Scientist: The target is a RelE/StbE family addiction module toxin from Bacteroides: MAKQVIWSLVAKKQLKEAFQILKLKNGNNEVGEVLYVQLQNILHRISMNPFIGQTTEVENIRYIIPHPGYTLFYRHSLKKIEVVVLWDNRLKMGELKVIPKKE

The starting antibody Fv, numbered sequentially along each chain, is: VH: QVQLVQSGAEVKKPGASVKVSCKASGYTFTNFYMHWVRQAPGQGLEWMGYINAKSGDTKYAQNFQDRVTMTRDTSISTAYMELSRLRSDDTAVYYCARGFLPDWSRSPFRYWGQGTTVTVSS VL: DIVMSQSPSSLSASVGDRVTITCKSSQSLFKKAYLQDFLAWYQQKPGKSPKLLIYWGSTRFSGVPDRFSGSGSGTDFTLTISSLQPEDFATYYCQQFYDGSTFGQGTKLEIK

Here is the predicted structure of the unmutated complex.
């Protein structure tokens, strides 16, 4: 019953950037590896049940927080889960033009 | 190679204070919370509190709230834990421990100092 | 404060045995926003600092052998060692990191 999981080009770039930042902060790859494992586990669970993430103002877009510095936004449909953005939480939410503001 | 190197063993009398240092290297000190954990001889681990190395904000375990002070000096990447009004049951090994997630107090402890033995005896 | 109750307090076992250690929290350690249980397991040998084994209830930390596994969710958690090795005789602690931190009282695993 698992839906296909795909990553947008934007989200792929953001993931690479997150790994580089976490490596600099930690002095090695351990934190990035933890983030990667967390993302795999979470996306597997979302693929089995897309509604477990937190809601947004857009009906088919939800989020989860795999790390306190990052929010993962995904879109769900009948056949797939698309990771739209891996947002760096230090940035202003208004700069995120793809996802509506939450309340 | 993340390292946490603590100050040496201390012998104190009841009523005194002790200040243990924890010098960090191999990472950006201000990006992580530093926690303190103690272990009395033959006993379990007891969390004492944390300090946000960036802001200096602290949270203390209830049992230590009125006797512990945690500080840091970002210029030398060093955290400190001071315990006042010492009693004999404060005899323990005191550890500093760093979370593995940056900018977050809710983290398991990946890196531990070697421990500092504090003995409180009359 | 969140109370962590660990059992048994001590355990004797032989090399090759399967052992389980349980940990119960006074409240749920699951945070919906993270889809994770804020529970970790540590190994500590005499005179040494604790070593992280498992985090988020069931995720093995890098370099930890496959014989260590964590399970459970919410308030009830289990550490399992599927086939004991000589180096596994140590004391094991669970930890909540949901709000501040609290450790279980420890389980000493001794060679029979």
């Amino acid at each position: 019953m698992a839906k296909q999981v795909i990553w947008s080009l934007v989200a792929k770039k953001q993931l690479k950037e997150a790994f580089q930042i976490l490596k600099l902060k930690n002095g090695n790859n351990e934190v990035g590896e933890v983030l990667y494992v967390q993302l795999q586990n979470i996306l597997h669970r979302i693929s089995m049940n897309p509604f477990i993430g937190q809601t947004t103002e857009v009906e088919n877009i939800r989020y989860i927080i795999p790390h306190p510095g990052y929010t993962l936004f995904y879109r769900h449909s009948l056949k797939k889960i698309e990771v739209v953005v891996l947002w760096d939480n230090r940035l202003k939410m208004g700069e995120l033009k793809v996802i509506p503001k939450k309340e | 190679q993340v390292q946490l190197v603590q100050s040496g063993a201390e012998v104190k009398k009841p009523g005194a204070s002790v200040k243990v240092s924890c010098k960090a290297s191999g990472y950006t000190f201000t990006n992580f919370y530093m926690h303190w954990v103690r272990q009395a001889p033959g006993q379990g681990l007891e969390w004492m509190g944390y300090i946000n190395a960036k802001s200096g904000d602290t949270k203390y375990a209830q049992n230590f709230q009125d006797r512990v002070t945690m500080t840091r000096d970002t210029s030398i990447s060093t955290a400190y834990m001071e315990l006042s009004r010492l009693r004999s049951d404060d005899t323990a090994v005191y550890y500093c421990a760093r979370g593995f997630l940056p900018d977050w107090s809710r983290s398991p402890f990946r890196y531990w100092g070697q421990g500092t033995t504090v003995t409180v005896s009359s | 404060d969140i109370v962590m109750s660990q059992s048994p307090s001590s355990l004797s076992a032989s090399v090759g045995d399967r052992v389980t250690i349980t940990c119960k929290s006074s409240q749920s350690l699951f945070k919906k926003a993270y889809l994770q249980d804020f529970l970790a397991w540590y190994q500590q040998k005499p005179g040494k600092s604790p070593k992280l084994l498992i985090y988020w209830g069931s995720t093995r930390f890098s370099g930890v052998p496959d014989r260590f596994s964590g399970s459970g969710s919410g308030t009830d958690f289990t550490l399992t060692i599927s086939s004991l090795q000589p180096e596994d005789f140590a004391t094991y602690y669970c930890q909540q990191f949901y709000d501040g931190s609290t450790f279980g009282q420890g389980t000493k695993l001794e060679i029979k």

Colleague: Every structure and binding outcome here is predicted from modelled interfaces, not measured.

Scientist: Is complex formation favoured or disfavoured by heavy-chain F100R?

Colleague: Strongly disfavoured, in the prediction. This CDR-H3 phenylalanine rests against V34 on a target helix, whereas the arginine cannot be placed with confidence. A charged group probably suits that hydrophobic spot poorly. The starting design remains the reference.

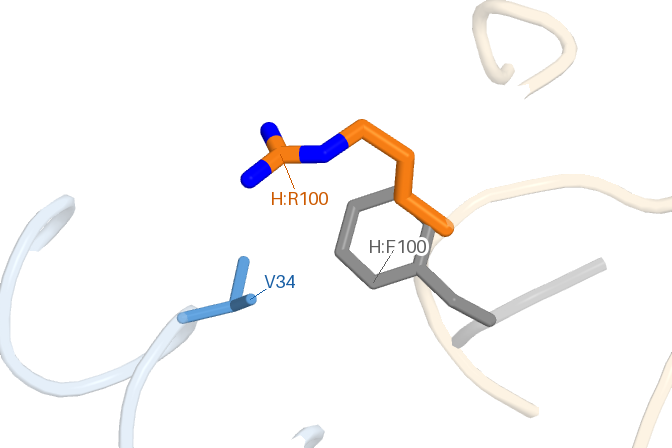
Heavy-chain F100R beside target V34, with the old side chain gray, the new one orange and the target blue. Here and below, any dashes link polar atoms that lie close in one sampled model; the text goes by what most predictions agree on, which may be fewer bonds.

Scientist: Does heavy-chain P102L make this a weaker binder?

Colleague: Not weaker, just about equivalent as modelled, so proline stays. In CDR-H3, it touches target L22, K25, V31 and H67, while leucine keeps only L22 and K25. Target K25 also loses its contact with heavy-chain F32 and its salt bridge to heavy-chain D103. The contacts don't explain why these losses cost so little.

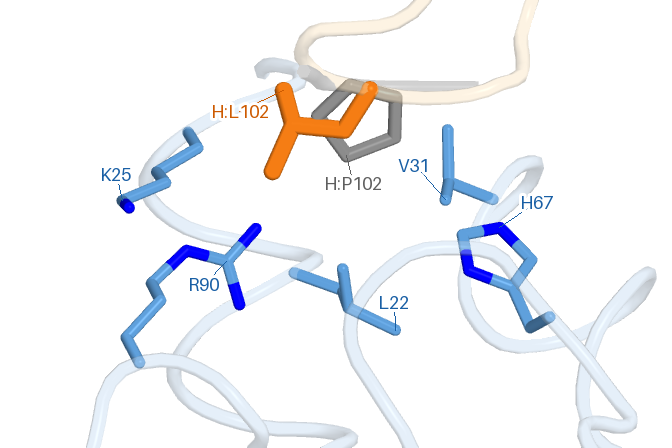
Heavy-chain P102L with target L22, K25, V31, H67 and R90.

Scientist: What does heavy-chain N31S do to affinity?

Colleague: It raises predicted affinity, and this mutant becomes the reference. Both residues lie against target K25 from CDR-H1. The gains are elsewhere: heavy-chain T28 now hydrogen-bonds to the backbone of target L24 and leans on K25, and light-chain L35 settles against target R45. The smaller serine may let its loop sit more snugly.

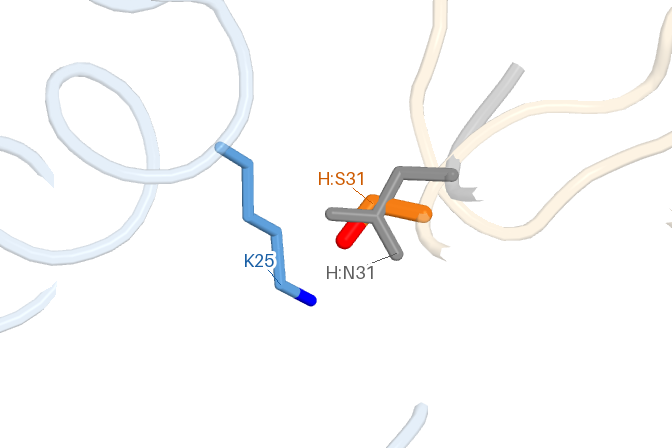
Heavy-chain N31S beside target K25.

Scientist: After light-chain A33N, does the antibody bind more or less avidly?

Colleague: Apparently neither; computed binding looks unchanged, so alanine stays. Either residue joins CDR-L1 to target I65 through a hydrogen bond between backbones, which needs no particular side chain. Asparagine adds a hydrogen bond to target Q54, but that may only repay the cost of stripping water from the amides.

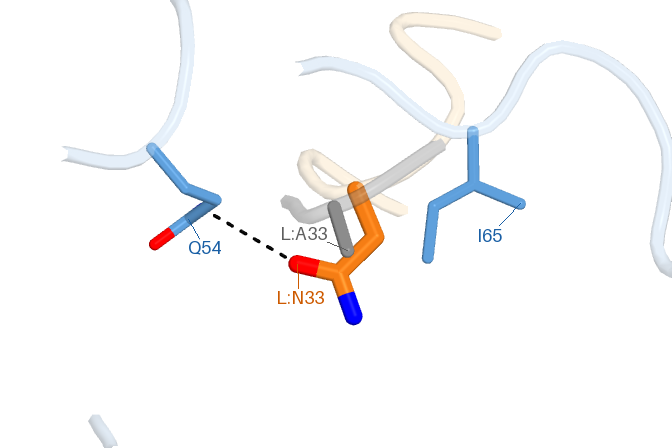
Light-chain A33N with target Q54 and I65.

Scientist: With light-chain Q36N, does it attach better than before?

Colleague: No, it is expected to attach about as before. In the reference, this CDR-L1 glutamine only grazes target Q38, and the shorter asparagine just brushes Q38 and R45. Neither amide engages that helix firmly, so there seems little to gain or lose. The reference stands.

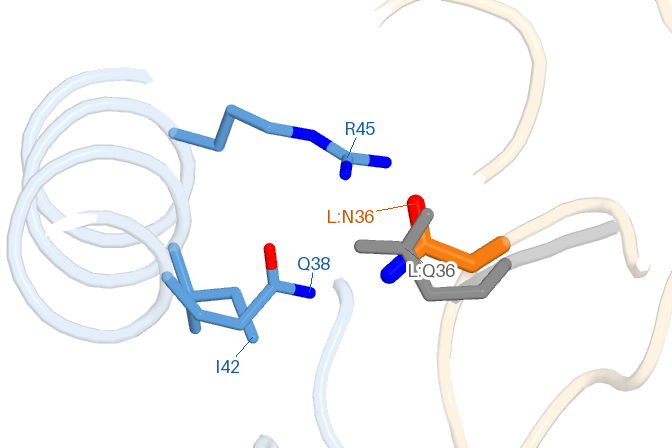
Light-chain Q36N with target Q38, I42 and R45.

Scientist: What consequence does heavy-chain F32N have for binding?

Colleague: Essentially none is predicted, and phenylalanine stays. Its ring in CDR-H1 lies against target K25 and N26. Asparagine instead hydrogen-bonds to the backbone of K25, while heavy-chain R98 gains a hydrogen bond to the backbone of target N26. The polar contacts plausibly make up for the lost packing.

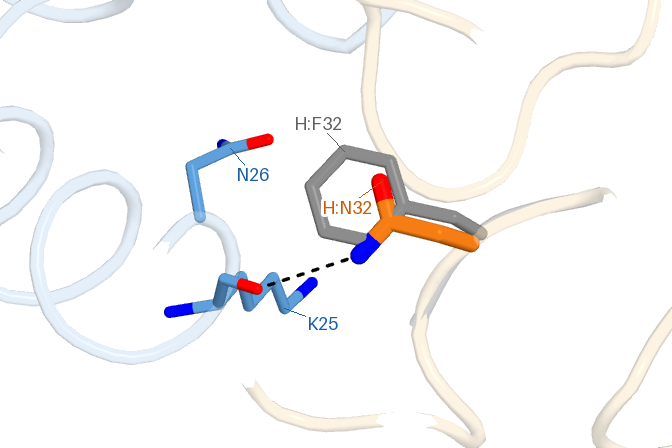
Heavy-chain F32N with target K25 and N26.

Scientist: Does heavy-chain G26Y favour or disfavour the complex?

Colleague: Neither; modelled complex formation is unaffected, and the reference holds. Glycine and tyrosine alike only skim target N26 and G27. This CDR-H1 position seems too peripheral for a large ring to find useful contacts.

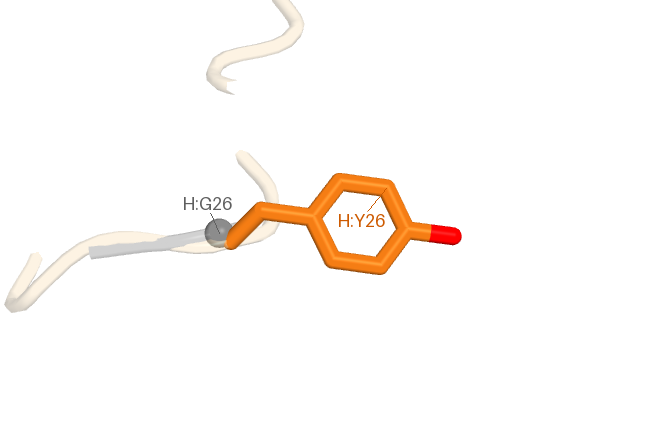
Heavy-chain G26Y, with no target residue close enough to be drawn.

Scientist: Is the antibody a weaker binder with heavy-chain F100L?

Colleague: Not weaker; it is predicted to be stronger, in fact, and the mutation joins heavy-chain N31S in the reference. Phenylalanine contacts target E30, V31 and V34 in the preceding reference, while leucine keeps only V34. More contact is therefore not the explanation. Perhaps a smaller side chain that is still hydrophobic fits more comfortably against the helix.

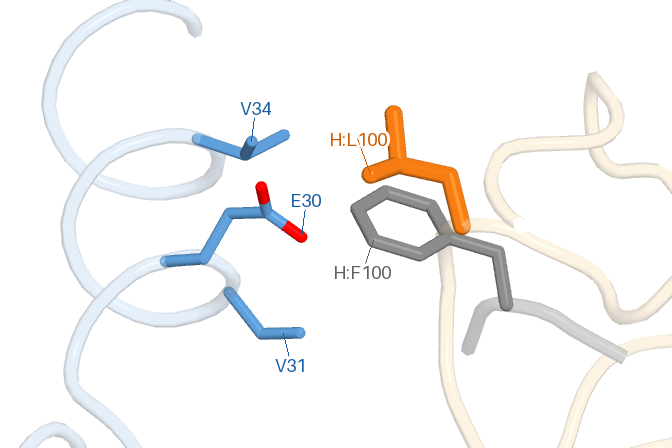
Heavy-chain F100L with target E30, V31 and V34.

Scientist: What does light-chain Q36S do to affinity for the target?

Colleague: It raises the computed affinity, so serine enters the reference too. Glutamine has only glancing contact with target Q38 and I42, whereas serine hydrogen-bonds to Q38. Meanwhile, heavy-chain P102 replaces heavy-chain L101 against target H67. The new bond may help, but so may removing a poorly engaged amide or resettling the loops.

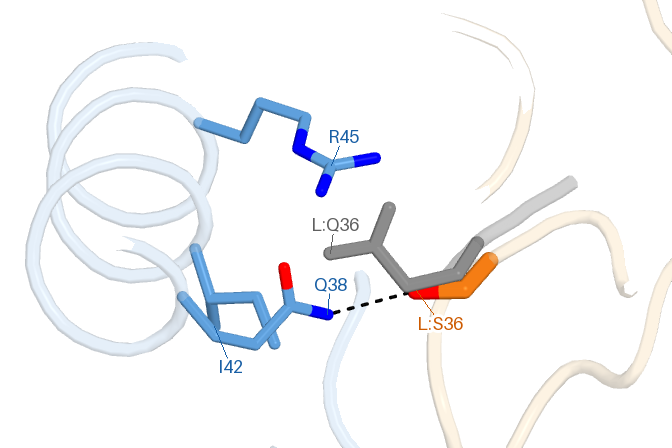
Light-chain Q36S with target Q38, I42 and R45.

Scientist: After heavy-chain L100Y, is binding more or less avid?

Colleague: Far less avid, the prediction suggests, so leucine stays. Tyrosine still meets target V34, and heavy-chain L101 and P102 even gain contacts with target H67 and L22, respectively. The contacts don't account for the drop. Since phenylalanine is tolerated and arginine is not, I infer that this site dislikes bulk combined with a polar tip.

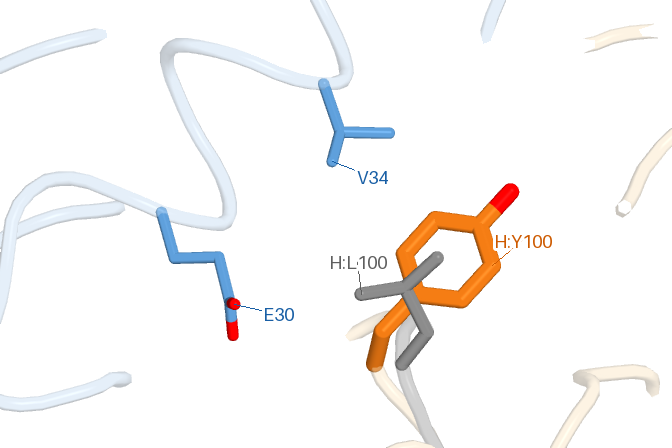
Heavy-chain L100Y with target E30 and V34.

Scientist: Does heavy-chain G26R make the antibody attach better?

Colleague: No, predicted attachment is about as before, and glycine stays. Arginine, like glycine, makes only marginal contact with target N26 and G27. As with tyrosine here, the added side chain appears to find no real partner.

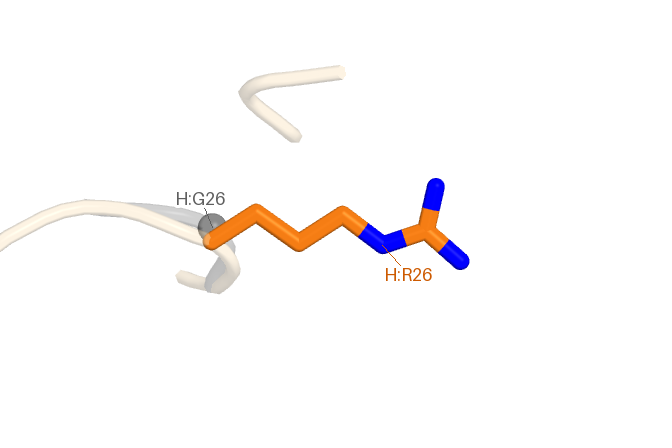
Heavy-chain G26R, with no target residue near enough to show.

Scientist: What is the consequence of light-chain S36I for binding?

Colleague: None to speak of in the model, so serine remains. Isoleucine gives up the hydrogen bond to target Q38 and only brushes Q38 and P66. The heavy-chain contacts shift too: L101 moves from target P68 to H67, P102 trades packing against H67 for a hydrogen bond from its backbone, and W104 gains contact with H67. These shifts may compensate, but in any case the serine's bond looks dispensable.

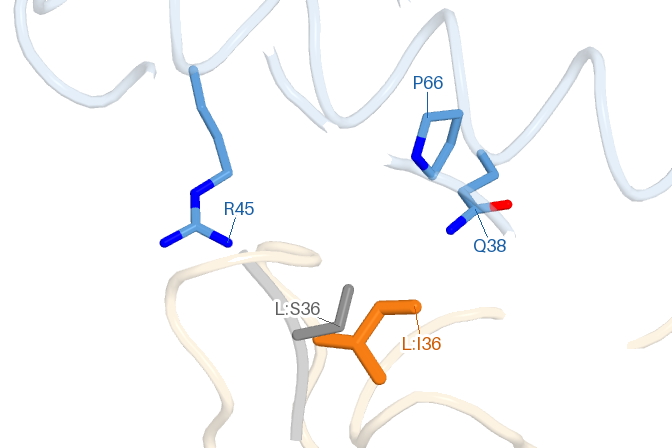
Light-chain S36I with target Q38, R45 and P66.

Scientist: Is complex formation favoured or disfavoured by heavy-chain W104F?

Colleague: Neither, as computed, and the reference keeps tryptophan. Both rings rest on target P68 from CDR-H3. Aromatic faces pair well with proline, and the smaller ring seems sufficient for that loop contact.

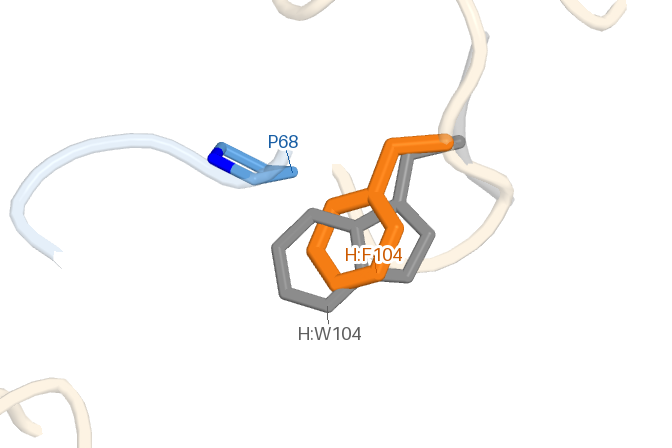
Heavy-chain W104F beside target P68.

Scientist: Does heavy-chain Y111R weaken the binder?

Colleague: No, predicted binding is equivalent, and tyrosine stays. Its hydrogen bond from CDR-H3 to target E30 becomes a salt bridge with arginine. Heavy-chain R110 already pairs with that glutamate, which may be why another positive charge adds little.

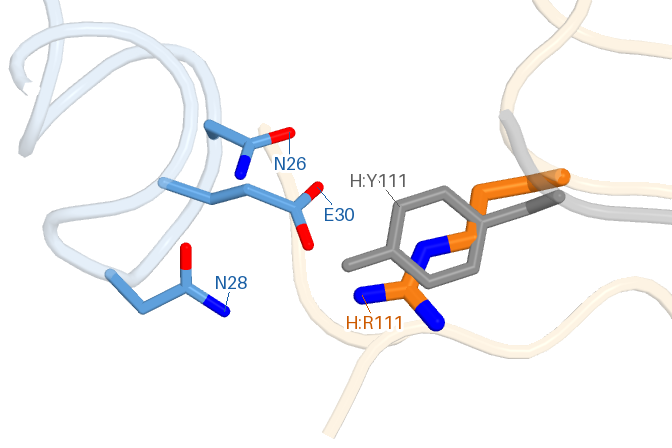
Heavy-chain Y111R with target N26, N28 and E30.

Scientist: What does heavy-chain Y27S do to affinity?

Colleague: Nothing meaningful; expected affinity holds steady, and the reference is unchanged. Serine sits against target N26, as tyrosine does, so this CDR-H1 contact apparently doesn't depend on the ring.

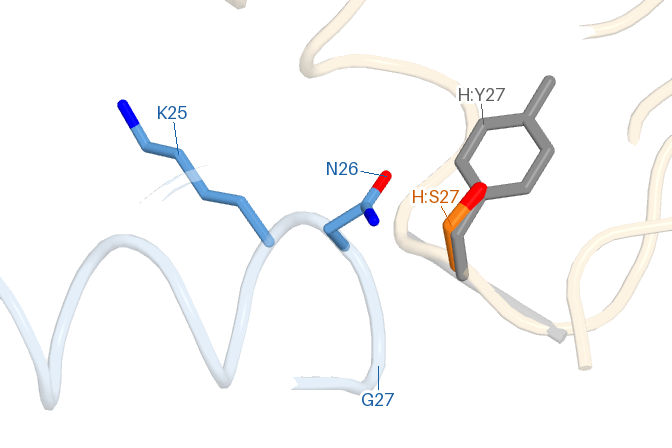
Heavy-chain Y27S with target K25, N26 and G27.

Scientist: Which design is best overall?

Colleague: The one carrying heavy-chain N31S and F100L with light-chain Q36S. It is predicted to bind far better than the start, and its interface is modelled with confidence: VH: QVQLVQSGAEVKKPGASVKVSCKASGYTFTSFYMHWVRQAPGQGLEWMGYINAKSGDTKYAQNFQDRVTMTRDTSISTAYMELSRLRSDDTAVYYCARGLLPDWSRSPFRYWGQGTTVTVSS VL: DIVMSQSPSSLSASVGDRVTITCKSSQSLFKKAYLSDFLAWYQQKPGKSPKLLIYWGSTRFSGVPDRFSGSGSGTDFTLTISSLQPEDFATYYCQQFYDGSTFGQGTKLEIK

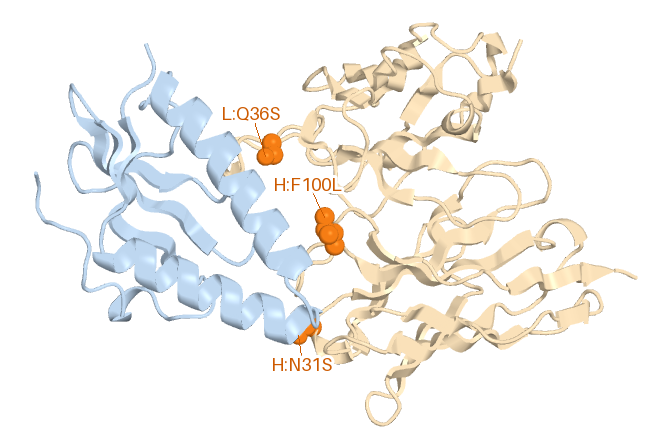
The whole final complex, with the target pale blue, the binder pale orange and the side chains that differ from the start as orange spheres.

Scientist: So what does this target want from a binder?

Colleague: The predictions favour a compact hydrophobic side chain at heavy-chain position 100, against target V34. Leucine does best of those tried, ahead of phenylalanine. They also favour serine over asparagine at heavy-chain 31, beside target K25, and serine over glutamine at light-chain 36, beside target Q38, although isoleucine does about as well there.

Around these, heavy-chain T28, F32, R98, P102 and D103 hold the target's L24 to N26 stretch through packing, hydrogen bonds and a salt bridge. Target E30 takes a positive charge from heavy-chain R110 and a hydrogen-bond donor at heavy-chain 111, while target P68 accepts either aromatic ring tried at heavy-chain 104. Light-chain A33, Y34 and L35 supply backbone hydrogen bonds and nonpolar packing around target R45, I52, I64 and I65. Several of these binder positions are never varied, so their roles rest on the modelled contacts alone.

The thing to avoid is a bulky polar or charged residue, such as tyrosine or arginine, at heavy-chain 100. Enlarging heavy-chain 26, or adding a hydrogen bond at light-chain 33 or a salt bridge at heavy-chain 111, brings no predicted gain.